# A Nanobody Interface with the Hydrogenase Maturation Factor HypA

## The starting interface

The starting design was a 119-residue nanobody modelled against a helix and the neighboring β-strands of HypA, a hydrogenase maturation factor from a Thermoprotei archaeon. All structures and outcomes described here were computed, and none was confirmed by experiment.

Target sequence: MHEWALAEAIIRCVEDATGGKGGVEEVYIVVGELQSIDLEVLRWALGELSRGTRLEQATFKFEVERAEFACRNCGKRWSLSDASLGEEEREAVHFVPELVHSFVKCPACGSPDFEVVKGRGVWVKYIRLREG

Starting nanobody sequence: QVQLQESGGGLVQAGGSLRLSCAASGTIFSLILMGWYRQAPGKQREWVAGIYYNGDTEYADFVKGRFTISRDNAKNTVFLQMNSLKPEDTAVYYCNRLLGLRGGAGGPWGKGTQVTVSS

Co-folded model of the target and the binder:
């Protein structure tokens, strides 16, 4: 399960960053808008993997990072909200992020050749230690 | 544990440039918030810059646009491009994982890389 392996990586990241020491109160996780993961499955996996460890009492919080695109033809940067998409297309991209390459074009030059510069990936923004 | 190794230091004249590298091992690098610190002789180690996975950055005030932190997640490497170097930038430079952009370093310190700026 993709979310399980990701949860394992997050736990290892926290253990490495904290040196395996002290209580962890909060782990703040950013999930890209275009990342194909199920947040509830990820939350469940983190709960299971933290059980019986020093992270058992930690709170895992999540933030969604909005997508940002950069045109390879003209250099224009834009967000998904700036794209000329109808409501149905926006909903389709939300549920099937791979469709972004089918529906989105540069709003300045119309080129379909763009880079996703933000909005993919899962990463740890901060770790807050428990005050002792 | 993720191992970190600094390189790229050296002797440079004031006004010159250097690019520091921080090589990391392990598969969790892309999740790690990374930063640079420096320690001048007789002074406490101080935070210089930090970078998130997504490329968002923050800098200490004394940088004043002279330094740029960047990362290559595919190569597990963080860089510090240092321009317009001044003698007061002379220090051992260290990279480390961070608990937050301005938070304390999360793991053991490496040997660092010496930067010496002559007038």
């Amino acid at each position: 399960m993709h979310e399980w392996a990701l949860a394992e990586a997050i736990i290892r990241c926290v253990e490495d960053a904290t040196g395996g020491k002290g209580g962890v109160e909060e782990v703040y996780i950013v999930v890209g808008e275009l990342q194909s993961i199920d947040l509830e499955v990820l939350r469940w996996a983190l709960g299971e993997l933290s059980r019986g460890t020093r992270l058992e009492q930690a709170t895992f919080k999540f933030e969604v990072e909005r997508a940002e695109f950069a045109c390879r033809n003209c250099g224009k940067r834009w967000s998904l909200s700036d794209a000329s998409l109808g409501e149905e297309e926006r909903e389709a991209v939300h549920f099937v992020p791979e469709l972004v390459h089918s529906f989105v074009k540069c709003p300045a030059c119309g080129s379909p050749d763009f880079e996703v510069v933000k909005g993919r990936g899962v990463w740890v923004k901060y770790i807050r230690l428990r005050e002792g | 544990q993720v191992q970190l190794q600094e390189s790229g230091g050296g002797l440079v004249q004031a006004g010159g440039s250097l690019r520091l590298s921080c090589a990391a091992s392990g598969t969790i690098f892309s999740l790690i918030l990374m930063g640079w610190y420096r320690q001048a002789p007789g002074k406490q180690r101080e935070w210089v810059a930090g970078i998130y996975y997504n490329g968002d950055t923050e800098y200490a005030d004394f940088v004043k646009g002279r330094f740029t932190i960047s990362r290559d997640n595919a190569k597990n490497t963080v860089f510090l491009q240092m321009n317009s170097l001044k003698p007061e930038d002379t220090a051992v430079y260290y990279c480390n994982r961070l608990l937050g952009l301005r938070g304390g370093a999360g793991g053991p310190w490496g040997k660092g890389t010496q930067v010496t700026v002559s007038s």

Residues are numbered sequentially along each chain, without an antibody numbering scheme. In the nanobody's first binding loop, CDR1, Ile28, Leu31 and Ile32 lay against the target helix around Cys13. In CDR2, Tyr52, Tyr53 and Asn54 gathered around target Trp123, while Asn54 also hydrogen-bonded to Glu65 and Asp56 formed a salt bridge with Lys118. In CDR3, Arg97 and Leu99 met target Ala17, and Leu99 extended to Ile127 and Leu129. Each variant was made from, and compared with, the best design up to that point, termed the working design. All substitutions were in the nanobody.

## CDR3 and the aromatic pair of CDR2

Gly107→Pro in CDR3 was strongly disfavored by the calculation. The glycine had only grazed target Ala17, yet the variant could not be placed reliably. Proline restricts the backbone and lacks an amide hydrogen, either of which may have mattered so close to the helix.

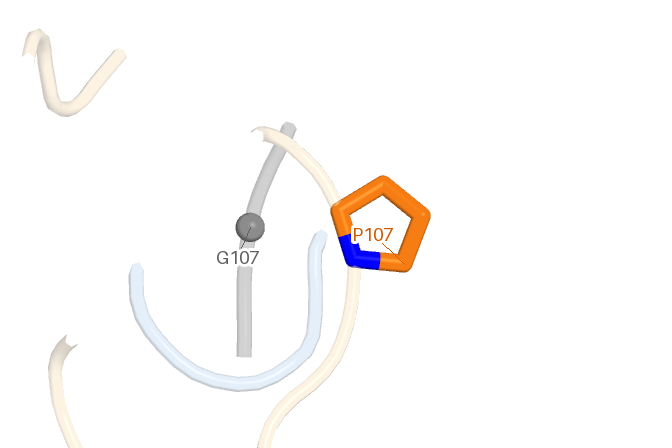
Gly107→Pro, with the old residue in gray and the new in orange; target residues, blue in the close-ups, are too distant to appear here. Here and below, any dashes link polar atoms that lie close in one sampled model; the text follows the consensus of the predictions, so the two can differ.

Tyr52→Asn/Tyr53→Glu was far inferior by the score. Both CDR2 tyrosines had rested on target Trp123, and Tyr52 also on Lys125; without them, no dependable binding mode emerged. Smaller polar groups probably covered the tryptophan poorly, although the two effects could not be separated.

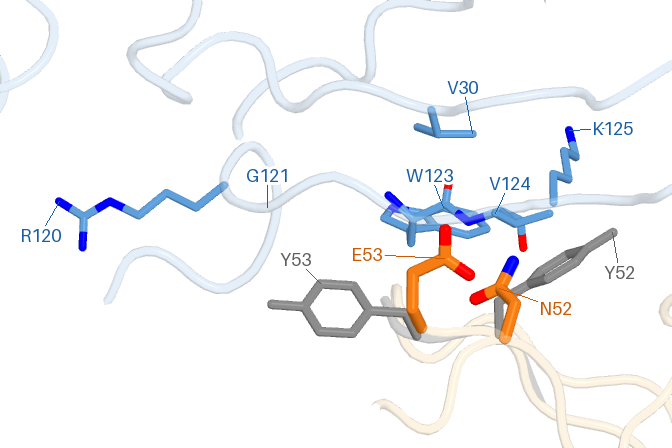
Tyr52→Asn/Tyr53→Glu laid onto the earlier pose, near target Trp123, Val124 and Lys125.

Leu98→Val/Gly104→Glu in CDR3 was predicted to bind more tightly and became the working design. Position 98 made no persistent target contact with either side chain, and Glu104 only brushed target Leu129, which the glycine had not. Elsewhere, nanobody Gly107 gained a backbone hydrogen bond with Ala17, while Leu99 lost its packing against Ile127. This suggested a resettling of the loop, attributable to neither substitution individually.

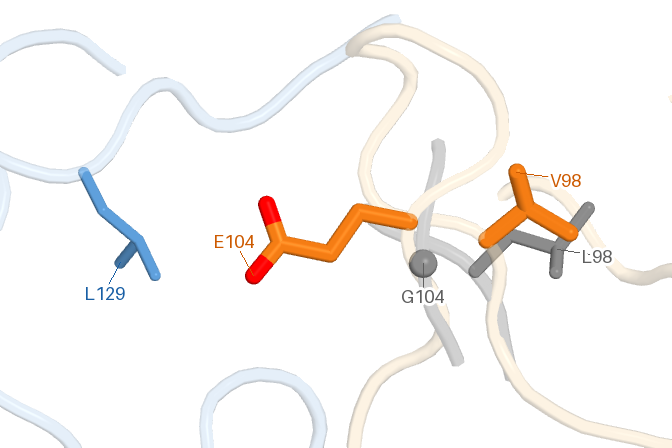
Leu98→Val/Gly104→Glu, with target Leu129.

## The helix face and the polar contacts of CDR2

Ile28→Gln/Asp56→Tyr was expected to reduce affinity sharply, and its orientation on the target was uncertain. Ile28 had lain against target Arg12, and Asp56 had paired with Lys118. The variant thus gave up both a nonpolar contact and a complementary charge, and either loss could have been responsible.

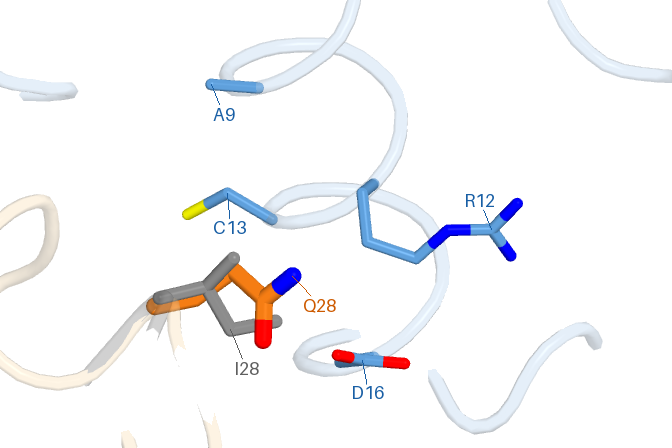
Ile28→Gln beside target Ala9, Arg12, Cys13 and Asp16.

The calculation also strongly disfavored Asn54→His. The asparagine had hydrogen-bonded to target Glu65 while lying against Trp123, and the variant found no well-defined position. Histidine can donate a hydrogen bond, but its ring may not have fitted where the compact amide did.

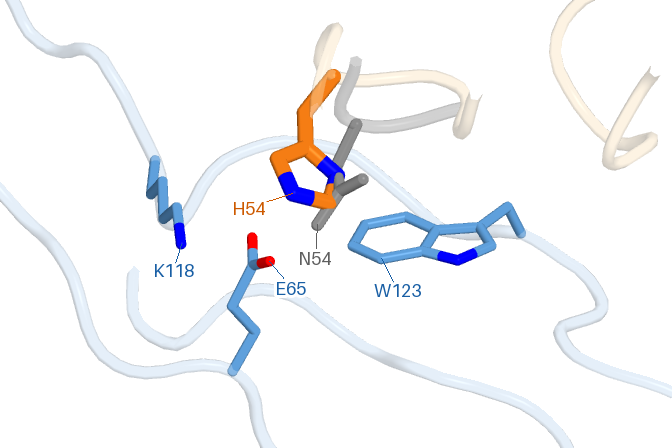
Asn54→His among target Glu65, Lys118 and Trp123.

Asn54→Tyr was likewise predicted to bind much more weakly, again without a trustworthy model of the complex. With both ring-bearing replacements disfavored, the site between target Glu65 and Trp123 appeared to require a small donor with the appropriate reach.

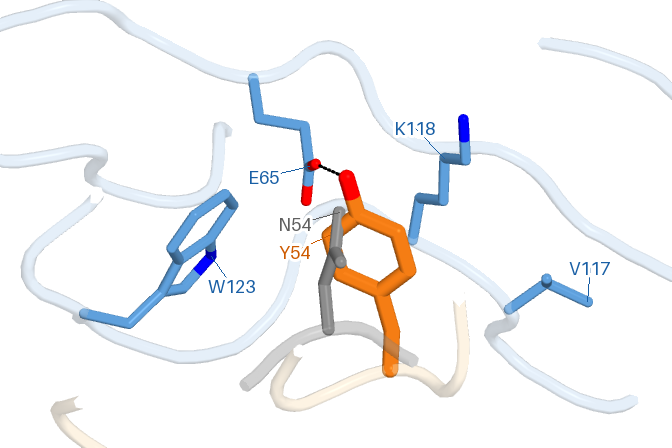
Asn54→Tyr with target Glu65, Val117, Lys118 and Trp123.

Ile28→Leu in CDR1 left the score essentially unchanged and was not retained. Whereas isoleucine met only target Arg12 in the working design, leucine also reached Ala9 and Cys13. This part of the helix evidently accepted either aliphatic shape, and broader contact brought no predicted benefit.

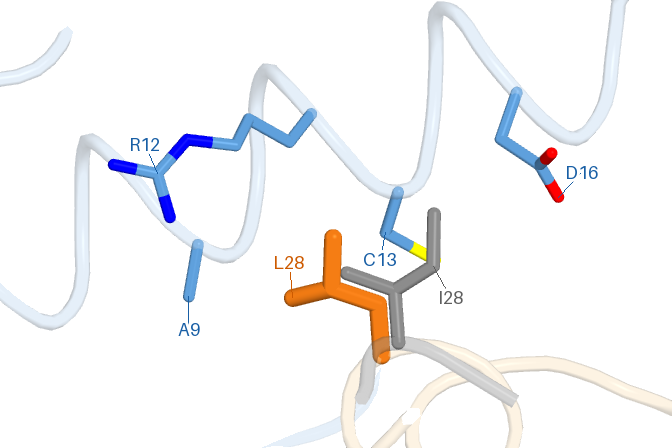
Ile28→Leu against target Ala9, Arg12, Cys13 and Asp16.

## CDR3 between helix and strand

Tyr53→Trp/Leu99→His was markedly inferior by the score and yielded no reliable complex. Tyr53 had contacted target Trp123, while Leu99 had lain against Ala17 and Leu129 and formed a backbone hydrogen bond with Ile127. A larger ring at the first site, or a more polar one at the nonpolar second site, could have disturbed the fit.

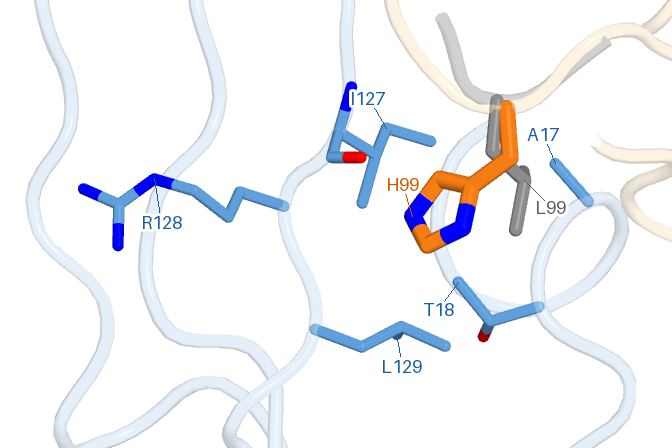
Leu99→His laid onto the earlier pose, near target Ala17, Ile127 and Leu129.

Leu99→Tyr alone was expected to reduce affinity. The nanobody adopted a different pose, in which the tyrosine met target Gln35 and Ser36 in place of Ala17, Ile127 and Leu129. Together with the histidine variant, this suggested that the original site suited an aliphatic side chain better than a ring.

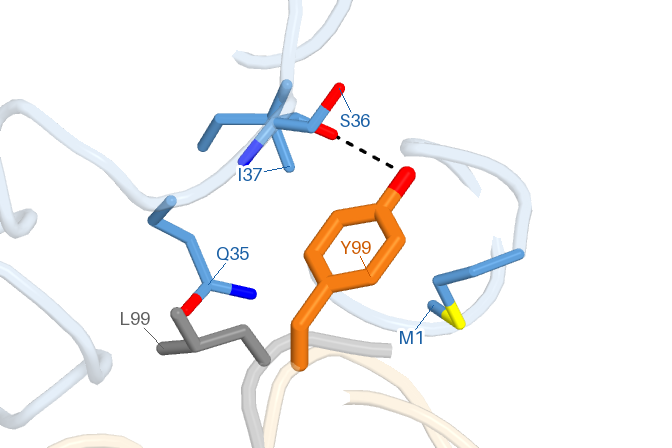
Leu99→Tyr, with the old nanobody laid onto the new pose, near target Gln35 and Ser36.

Gly106→Thr was heavily disfavored by the calculation. The glycine had made only marginal contact with target Ala17, but the variant's placement became uncertain. A branched side chain may have crowded the end of the helix or prevented a turn accessible to glycine.

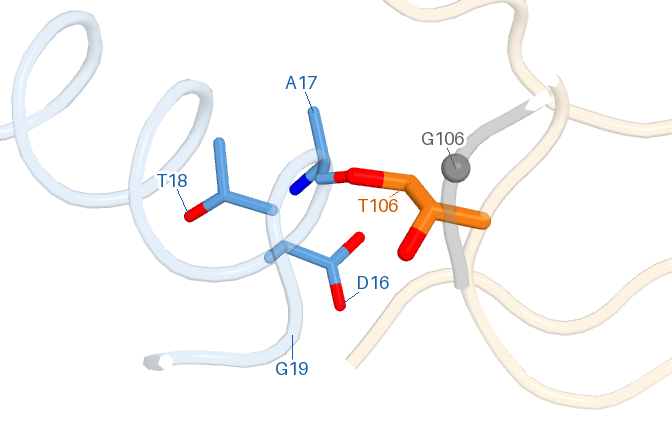
Gly106→Thr beside target Asp16, Ala17, Thr18 and Gly19.

Leu101→Arg/Ala105→Met was predicted to bind far more weakly. Position 101 had no lasting target contact before or after, methionine lost the alanine's slight contact with target Lys21, and nanobody Leu99 regained its packing on Ile127. These modest changes did not explain so large a decline.

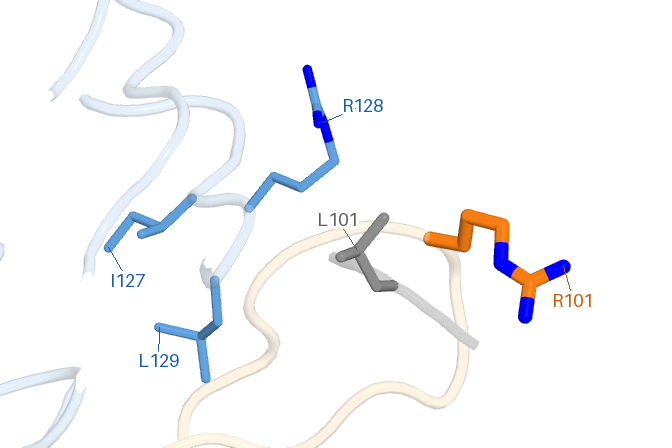
Leu101→Arg with target Ile127, Arg128 and Leu129.

## CDR1 and CDR3 along the strand edge

Leu31→Met/Gly106→Tyr scored far below the working design, with no settled binding mode. Leu31 had engaged target Ala9 and Cys13 and formed a backbone hydrogen bond with Val124, while Gly106 had skimmed Ala17. Since threonine at position 106 had been strongly disfavored on its own, the tyrosine might have sufficed, leaving the effect of methionine unknown.

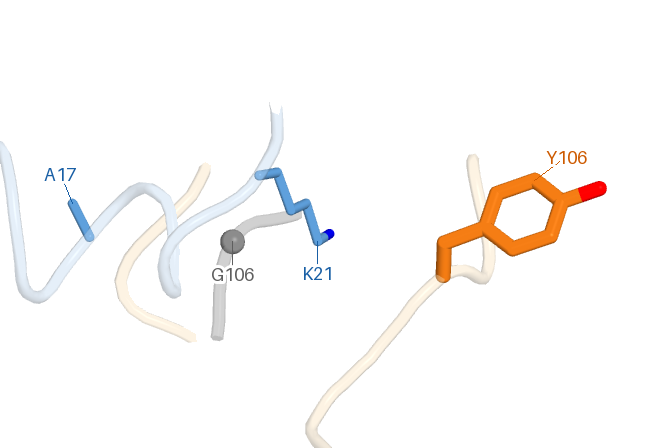
Gly106→Tyr laid onto the earlier pose, near target Ala17 and Lys21.

Ile32→Asn/Glu104→Gly was expected to reduce affinity greatly, and the complex could not be modelled with confidence. Ile32 had rested on target Cys13, whereas Glu104 had scarcely reached Leu129. Because the starting design had accommodated Gly104, the polar amide on a nonpolar surface was the likelier cause, though it was not tested alone.

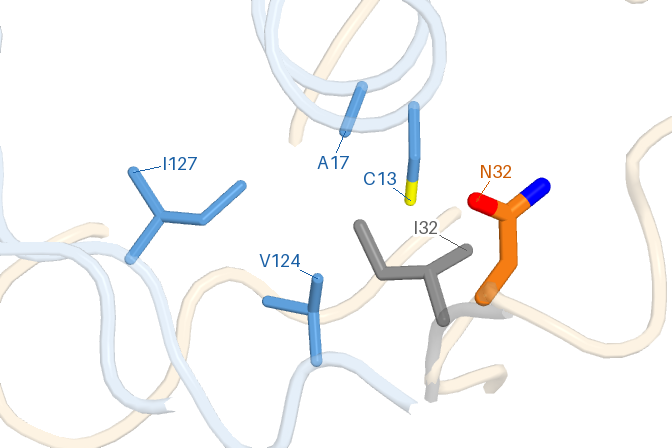
Ile32→Asn among target Cys13, Ala17, Val124 and Ile127.

Gly100→Asn/Glu104→Tyr was strongly disfavored as well, and its docking remained unresolved. The original residues had only light contacts, with target Tyr126 and Leu129 respectively. These offered little explanation, although replacing the glycine next to nanobody Leu99 may have strained the backbone pairing with target Ile127.

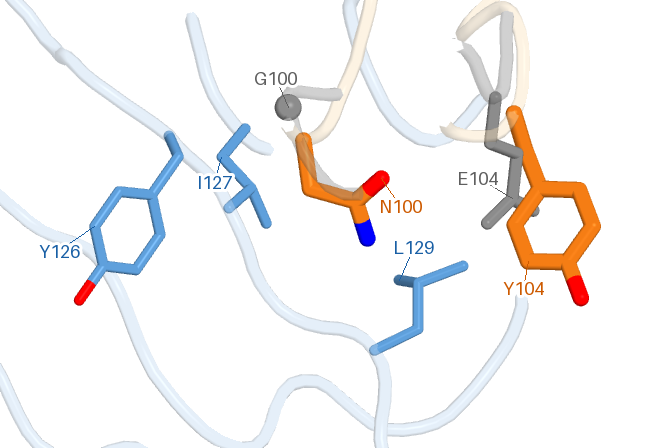
Gly100→Asn/Glu104→Tyr near target Tyr126, Ile127 and Leu129.

Leu33→Pro in CDR1 was predicted to bind much more tightly and became the working design. Like the leucine, the proline only brushed target Val124 and Lys125, so the contact changes lay elsewhere. Nanobody Leu99 recovered its packing on Ile127, Glu104 formed a salt bridge with Lys21, and Ile32 moved off Cys13. Proline may have held CDR1 in a shape that seated the neighboring loops better.

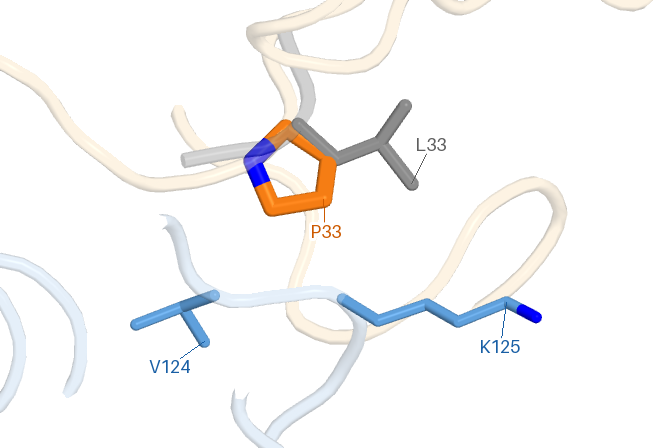
Leu33→Pro beside target Val124 and Lys125.

Ser30→Thr/Tyr52→Leu made no appreciable difference to the score and was not retained. Threonine lost the serine's faint contact with target Cys13, and Leu52 kept the contact with Trp123 but not Lys125. Nanobody Leu99 also ceased to pack on Ala17. In this background, a nonpolar side chain at position 52 appeared sufficient without an aromatic ring.

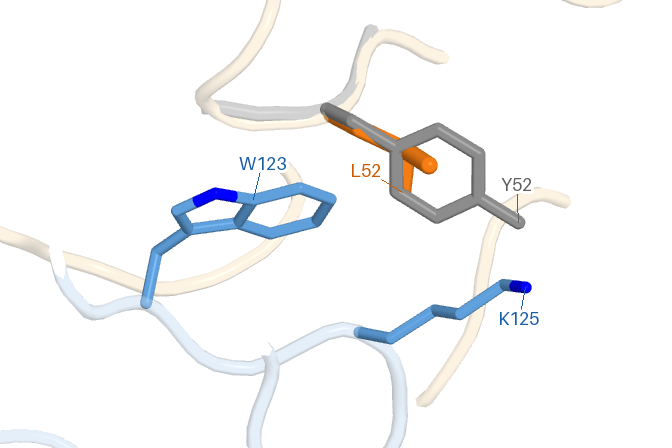
Tyr52→Leu with target Trp123 and Lys125.

## The interface as a whole

The best design carried Leu33→Pro/Leu98→Val/Gly104→Glu. It was far superior to the starting design by the score, and its interface was predicted with confidence.

Final nanobody sequence: QVQLQESGGGLVQAGGSLRLSCAASGTIFSLIPMGWYRQAPGKQREWVAGIYYNGDTEYADFVKGRFTISRDNAKNTVFLQMNSLKPEDTAVYYCNRVLGLRGEAGGPWGKGTQVTVSS

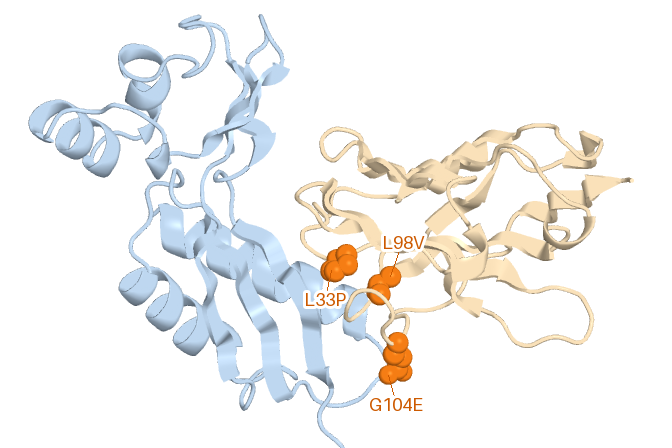
The final complex, with HypA in pale blue, the nanobody in pale orange and the side chains that differ from the start as orange spheres.

The predictions favored aliphatic side chains between the target's helix and strand edge. Nanobody Leu31 covered Ala9, Ile10 and Cys13, Ile32 met Ala17 and Val124, and Leu99 spanned Ala17, Ile127 and Leu129. Backbone hydrogen bonds from Leu31 to Val124, Leu99 to Ile127 and Gly107 to Ala17 accompanied this packing. Target Trp123 was best served by aromatic or nonpolar cover from positions 52 and 53, with the compact Asn54 bonding to Glu65.

Complementary charges bordered this core, pairing nanobody Asp56 with Lys118, Glu104 with Lys21 and Arg97 with Asp16, a target residue also engaged by the nanobody's N-terminus. The calculations argued against rings at positions 54 and 99, against replacing Gly106 or Gly107 and, less certainly, against polar residues at positions 32, 52 and 53. Proline was strongly favored at position 33 and strongly disfavored at 107, suggesting that loop shape mattered even where direct contact was slight.